Target, a bacterial HPr domain-containing protein: MVEKEIWVENRLGLHARPAAQVAQLAQKFDGDIILEKDGARVNARDLLALLALDCPQGTRLVLRAIGPQAQEAAAAIFSLFARKFGEK

Starting design, a 92-residue minibinder: SRREIIKRALSEFKKLLDEAIENSRKGGNGAFAGFTKEDYEEVLADFRDVVELVLELDEGLSEEELEKLLERVARRLVEVVARFAERRARRQ

Predicted complex (target, then binder):
Amino acid sequence: MVEKEIWVENRLGLHARPAAQVAQLAQKFDGDIILEKDGARVNARDLLALLALDCPQGTRLVLRAIGPQAQEAAAAIFSLFARKFGEK
Amino acid sequence: SRREIIKRALSEFKKLLDEAIENSRKGGNGAFAGFTKEDYEEVLADFRDVVELVLELDEGLSEEELEKLLERVARRLVEVVARFAERRARRQ
């Protein structure tokens, strides 16, 4: 299992476009990929669950990846957040 | 057809966003006070990108299921945008 803190740094937060990008990226890896905000856990492949998480700019999340590709999946998703989903 | 699904989803999102902006004005809370024309157009463009991404992800869904999914995404995005705008107004 890989566990990392990540932050939502883009101006508009984890709105529909970033959430779709996370879901699309997460589907490329086997295993479980979980995002957690304040104890609420969601499957990173579930677009509607991601939107329900309500993550404005500045939100702290915990990323958990489980399975044979956990390191690769965690690195990819961490990088996506770090690049602000290609947004300001 | 996929083109028609895209058109309806975009139309529904615009309607929901316009209603949220109008309701904010009537409620007097000023949630969208700093919301520029450029912000409005950017949100519409972002939703269009989302629709295209969702259509690429859901090869196994019927058109009806896909429309329902896109409608739920549209409603959720309007709620998120409204909360973002409201938080910005309060930081004034």
């Amino acid at each position: 299992m890989v566990e990392k803190e990540i932050w939502v740094e883009n101006r508009l937060g984890l709105h529909a476009r970033p959430a779709a990008q996370v879901a699309q990226l997460a589907q490329k890896f086997d295993g479980d990929i979980i995002l957690e905000k304040d104890g609420a856990r969601v499957n990173a492949r579930d677009l509607l669950a991601l939107l329900a998480l309500d993550c404005p700019q500045g939100t702290r999340l915990v990323l958990r990846a489980i399975g044979p590709q956990a390191q690769e999946a965690a690195a990819a998703i961490f990088s996506l957040f770090a690049r602000k989903f290609g947004e300001k | 057809s996929r083109r028609e699904i895209i058109k309806r989803a975009l139309s529904e999102f615009k309607k929901l966003l316009d209603e949220a902006i109008e309701n904010s004005r009537k409620g007097g809370n000023g949630a969208f006070a700093g919301f520029t024309k450029e912000d409005y157009e950017e949100v519409l463009a972002d939703f269009r990108d989302v629709v295209e991404l969702v259509l690429e992800l859901d090869e196994g869904l019927s058109e009806e299921e896909l429309e329902k999914l896109l409608e739920r995404v549209a409603r959720r995005l309007v709620e998120v945008v409204a909360r973002f705008a409201e938080r910005r107004a309060r930081r004034q």

The site on the target took in two helical stretches, one carrying A16, R17, A20, Q21, A23, Q24 and Q27, the other L47, L48, A49, L51 and A52. Loop residues L12, H15, D54 and P56 completed it. Every structure and outcome here came from a computational model, with no assay behind it.

Round 1 tried L69A/V80F in binder helix 3, and predicted binding was reduced. One edit shrank a hydrophobic side chain and the other enlarged one. The model could not place either this variant or the start reliably on the target, so contacts offered no explanation. The start remained the working design.

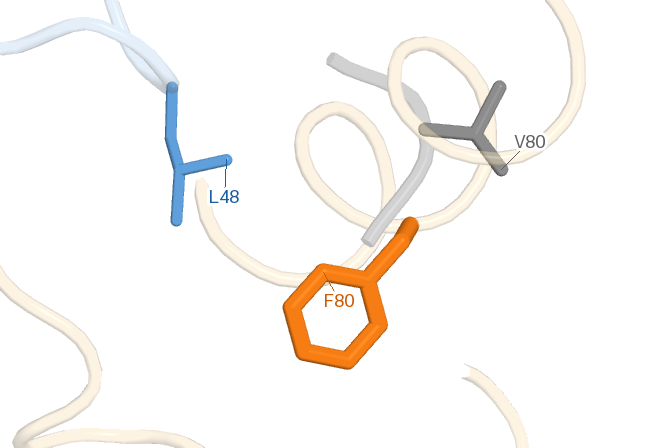
V80F near target L48, with the old binder laid onto the new pose, the old side chain in gray, the new one in orange and the target in blue. The close-ups each come from a single predicted structure, whose polar contacts are dashed; only those that persist from model to model count as bonds in the text.

R3E/R83N, in round 2, left predicted binding essentially unchanged and was not kept. It reversed a charge in binder helix 1 and removed one in helix 3, but the binding mode stayed uncertain.

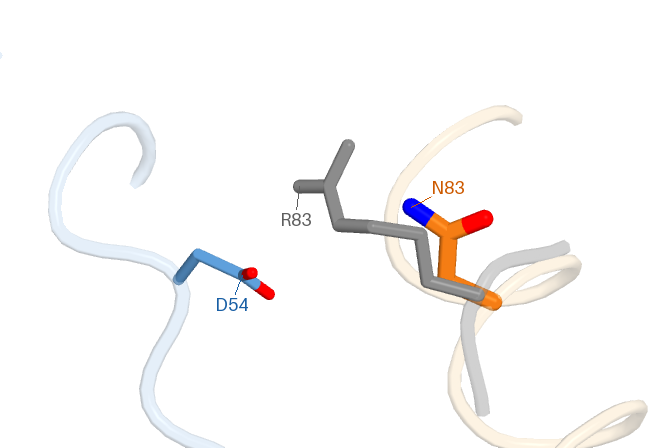
The binder's R83N edit with target D54.

Round 3 tested R91A, which made the design about as likely to bind as before, by the model. Trimming this arginine near the binder's C-terminus did not settle how the proteins met, and the edit was dropped.

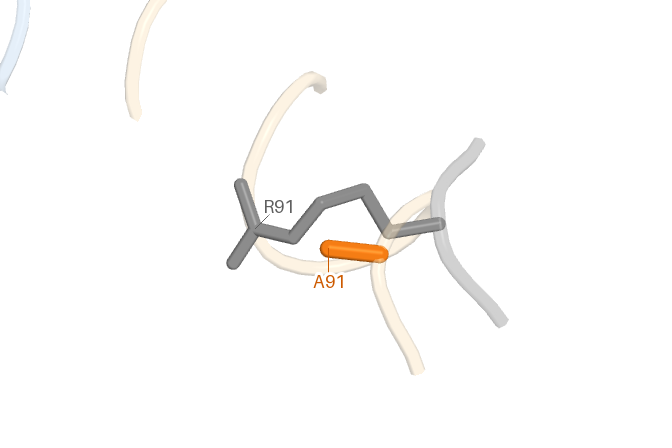
R91A, with no target residue near enough to be drawn.

In round 4, D46S/R72W/R76F was predicted to diminish binding. It removed an acid from binder helix 2 and replaced two helix 3 arginines with aromatics. Large rings can fill out an interface, but no dependable arrangement emerged to show what these did, and the set was discarded.

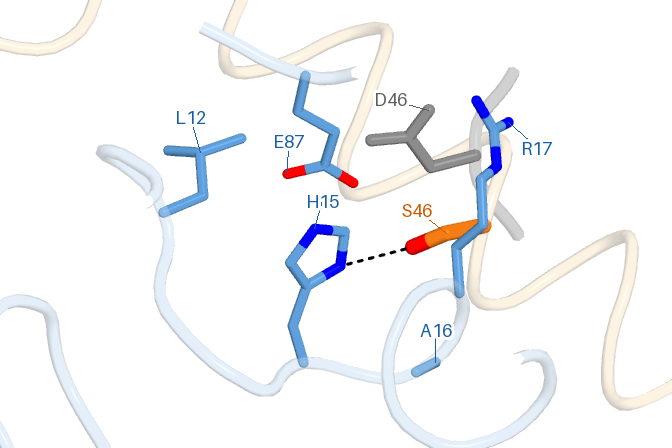
D46S with target L12, H15, A16, R17 and E87.

Round 5 brought R72Y/R76Y/L77I, expected to give a weaker binder than the start. The same two arginines became tyrosines, and the next leucine became its β-branched isomer. Rounds 4 and 5 together hinted that aromatics were poor substitutes for these arginines, though both included another edit and neither gave a trustworthy complex.

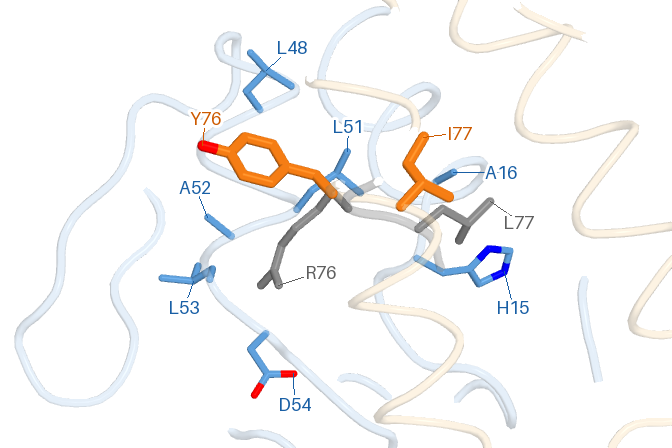
R76Y and L77I with target residues including H15, A16, L48 and L51.

The predicted effect of E56D/R76L in round 6 was negative. It shortened an acid in binder helix 2 and made position 76 aliphatic, again without a reliable placement. All three variants lacking the binder's R76 had fared worse, which was suggestive but never tested with a single edit. The start was still the working design.

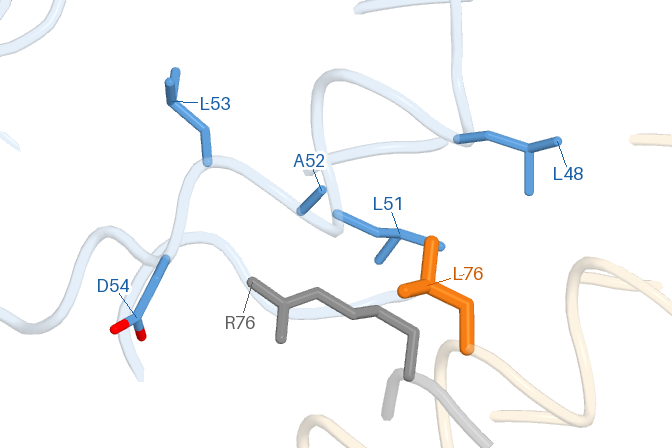
R76L with target L48, L51, A52, L53 and D54.

Round 7 introduced L57M/E65Q/L69Y, and predicted binding improved. The model now settled on a binding mode. The binder's M57, in helix 2, lay against target A23 and Q24, while Y69, in helix 3, rested on target L48. Q65 made no consistent contact.

A flexible methionine can mould itself to the shallow surface around an alanine, and a tyrosine ring gives a leucine a broad face to lean on. The two plausibly anchored one binder helix each, although the credit could not be divided among the three edits. This became the working design.

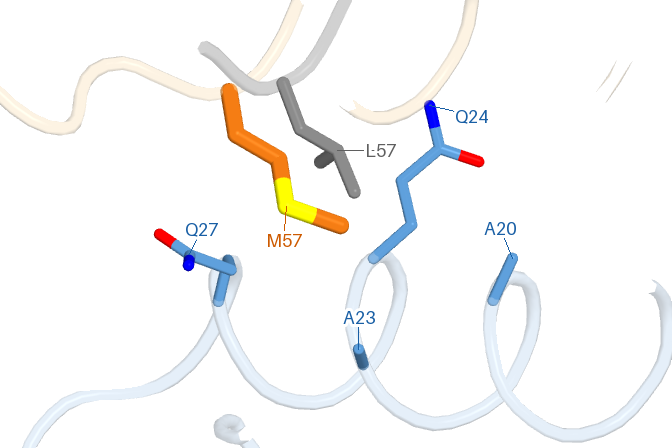
L57M with target A20, A23, Q24 and Q27.

With Y69M/L77F in round 8, the design was less likely to bind, by the model. Beforehand, the binder's Y69 had covered target L48 and its L77 had met target A16. Afterwards the binder could no longer be placed with confidence. Losing the ring at 69, crowding the interface at 77, or both could have been responsible. Neither edit was kept.

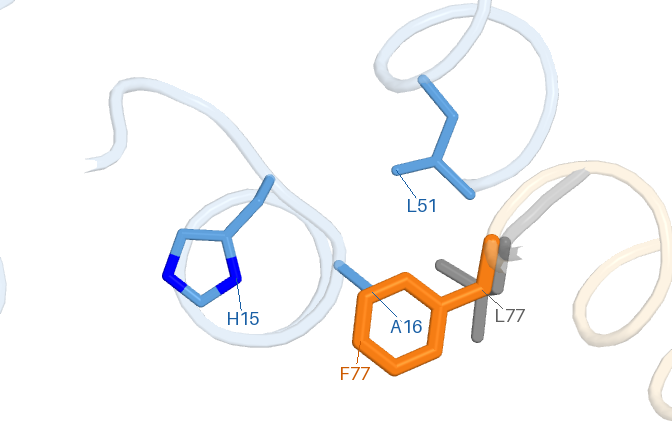
L77F with target H15, A16 and L51.

Round 9 was E56Q alone, and predicted binding held about level. Glutamate and glutamine both hydrogen-bonded to target Q24, suggesting that this contact needed a polar group with enough reach more than it needed a charge. The binder's M57 lost its contact with target A23 at no evident cost. The working design retained E56.

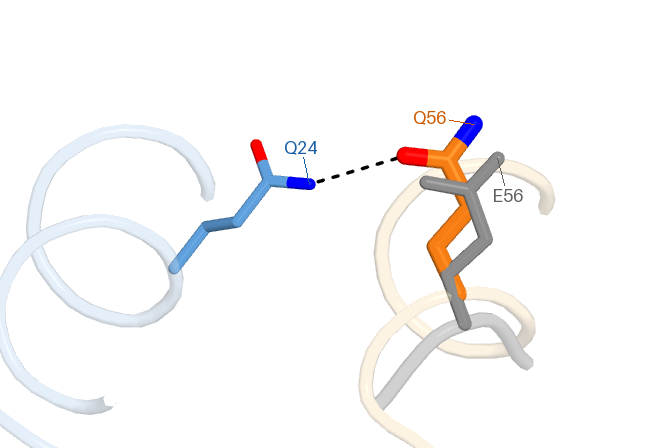
The binder's E56Q edit with target Q24.

L53I, in round 10, was predicted to boost binding. In binder helix 2, the leucine had contacted target A20, whereas the isoleucine reached both A20 and Q24. Isoleucine has the same volume but branches closer to the backbone, which probably fitted this part of the target helix better.

The gain came even though the binder's R83 lost its salt bridge and packing with target D54, and its R87 lost contact with target P56. As a lone edit, L53I could take the credit, and it was carried forward.

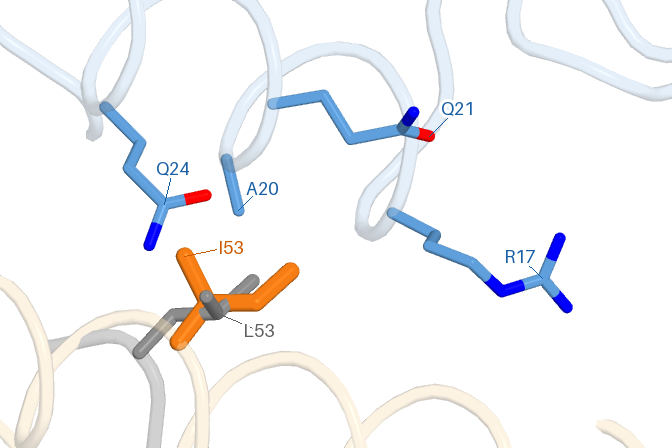
L53I with target R17, A20, Q21 and Q24.

Round 11 tried S24D, with a neutral predicted effect. This position in binder helix 1 had no lasting contact with the target as either serine or aspartate. The salt bridge from binder R83 to target D54 reappeared without a benefit, another sign that it counted for little. S24D was left behind.

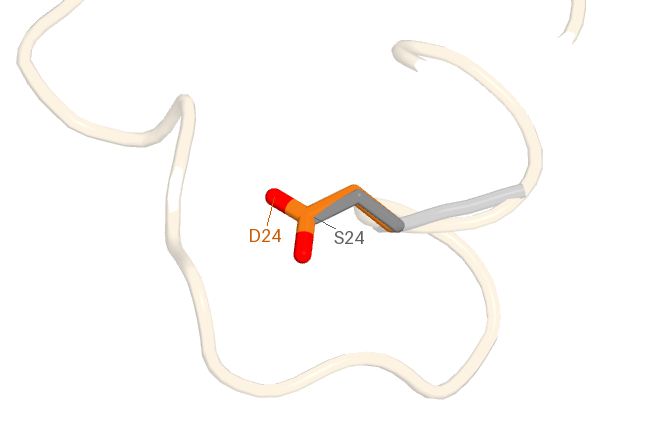
S24D, with the old binder laid onto the new pose and no target residue close enough to show.

In round 12, R83N/F84Q was expected to make a far stronger binder. In helix 3, R83 had only grazed target A52 and D54, and F84 had brushed target L12, H15 and D54. After the edits, N83 had no persistent contact and Q84 just skimmed D54.

The new interactions appeared in binder helix 2, where D46 nestled against target A16 and hydrogen-bonded to the backbone of A16 and R17. A carboxylate is a good partner for exposed backbone NH groups. Meanwhile, binder M57 lost target A23 and binder Y69 lost target L48. One reading is that removing two bulky, poorly engaged side chains let the binder reseat itself. R83N had been part of a neutral pair in round 2, but on a different background, so that did not single out F84Q. Both edits joined the working design.

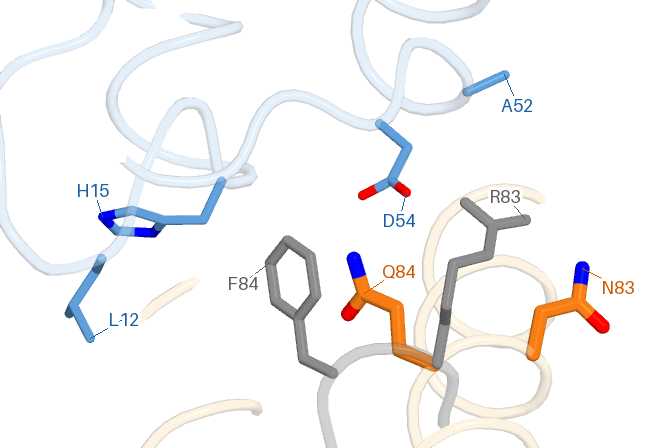
F84Q and R83N with target L12, H15, A52 and D54.

Round 13 made the binder edits A20S/L77A, and the predicted effect was positive. Position 20, in binder helix 1, had no steady partner on the target before or after. In helix 3, L77 had pressed against target A16, while A77 only lightly met A16 and L51.

Elsewhere, binder V50 gained contact with target R17, and M57 and Y69 recovered target A23 and L48, respectively. Binder D46 gave up its hydrogen bonds to target H15 and the A16 backbone, along with its packing against A16. A smaller residue at 77 may have let the helices lie more evenly across the site. That would fit the poorer results with isoleucine and phenylalanine there, although position 77 was never changed alone. Both edits were kept.

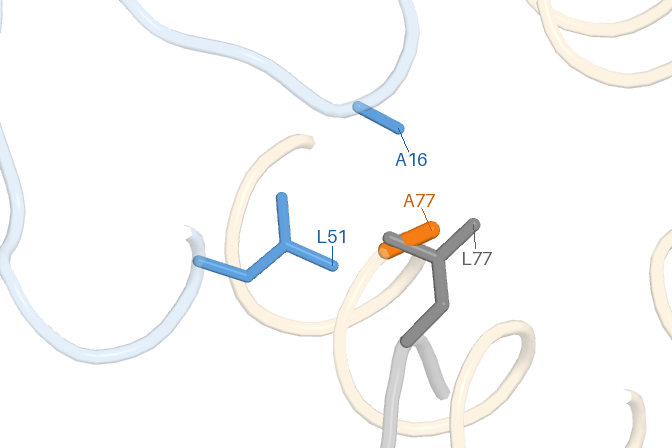
L77A with target A16 and L51.

Round 14 tested I53H/R87W, and predicted binding was sharply reduced. The binder's H53 still contacted target A20 and Q24, but it put a polar ring where an aliphatic side chain had been. R87 had formed a salt bridge with target D54 and lain against P56. W87 kept P56 and added target Q57, but could not pair with the acid. Binder D49 also lost contact with target R17.

A poorer fit at 53 and the missing salt bridge were both plausible causes, and the round could not separate them. The working design stayed as it was.

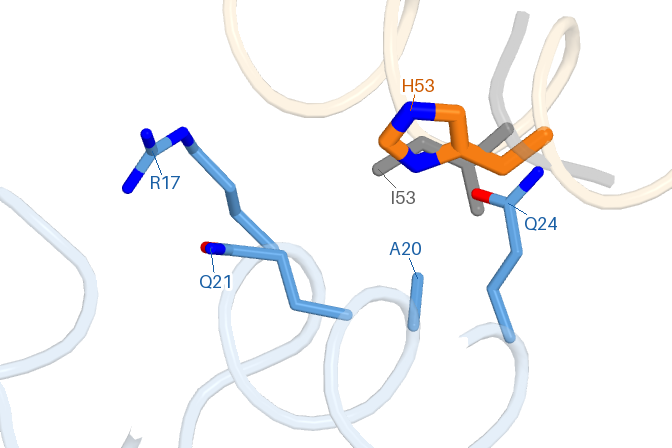
I53H with target R17, A20, Q21 and Q24.

R75E/E79Q, in round 15, made no appreciable difference to predicted binding. Neither of these positions in binder helix 3 engaged the target with its old or new residue, which probably explained why changing their charges was tolerated. The pair was not adopted.

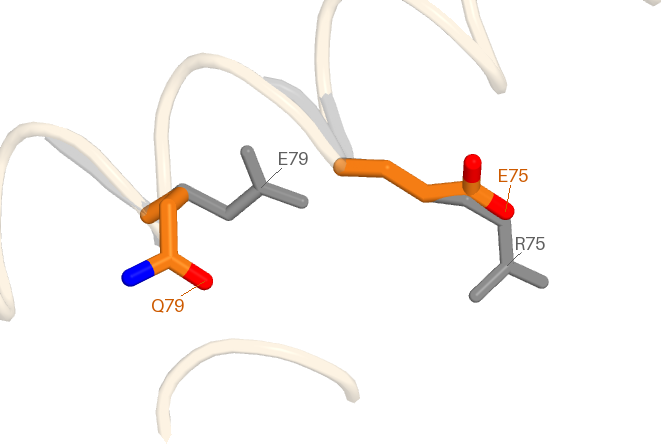
R75E and E79Q, with no target residue within drawing range.

In round 16, A9G/G27A/S62T left the design about equally likely to bind, by the model. Positions 9 and 27 sat in binder helix 1 and position 62 in a loop, and none held a contact with the target before or after. These edits were also set aside.

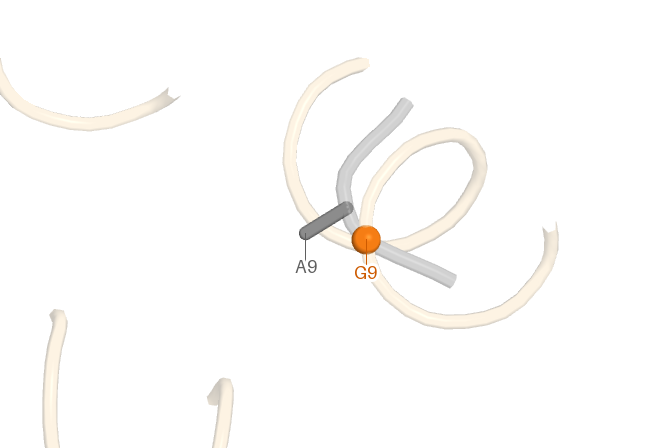
A9G, with no target residue close enough to appear.

The best design overall was the one from round 13, carrying A20S/L53I/L57M/E65Q/L69Y/L77A/R83N/F84Q. It had a confidently modelled interface and was expected to be a far stronger binder than the start.

Its sequence: SRREIIKRALSEFKKLLDESIENSRKGGNGAFAGFTKEDYEEVLADFRDVVEIVLEMDEGLSEEQLEKYLERVARRAVEVVANQAERRARRQ

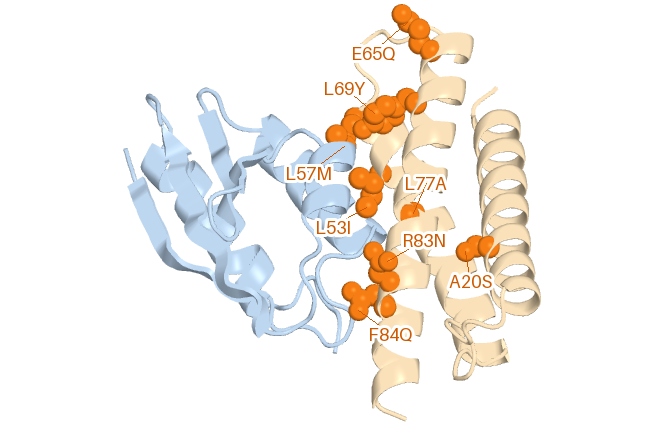
The whole final complex, with the target in pale blue, the binder in pale orange and side chains that differ from the start as orange spheres.

Against this target, the predictions favored a mostly hydrophobic face built from two binder helices, edged with polar residues. On helix 2, that meant compact aliphatic side chains at V50, over target A16, R17 and A20, and at I53, over target A20 and Q24. A flexible M57 spanned target A23, Q24 and Q27. The acids D46 and D49 lay against target R17, and either glutamate or glutamine at 56 supplied a hydrogen bond to target Q24.

On helix 3, the binder's Y69, R72, V73 and R76 gathered around target L48, with V73 also reaching L47, and R76 touching L51 and hydrogen-bonding to the L48 backbone. Binder V80 covered target H15 and L51, and R87 paired with target D54 while resting on P56. The favored designs also had a small residue at 77 and neutral amides at 83 and 84, though those preferences came from combined edits.

With the same caveat, the predictions argued against a bulky ring at 77, replacing R76 with a hydrophobic or aromatic residue, giving up Y69, and putting histidine at 53 alongside tryptophan at 87. Edits confined to positions away from the interface did little for predicted binding.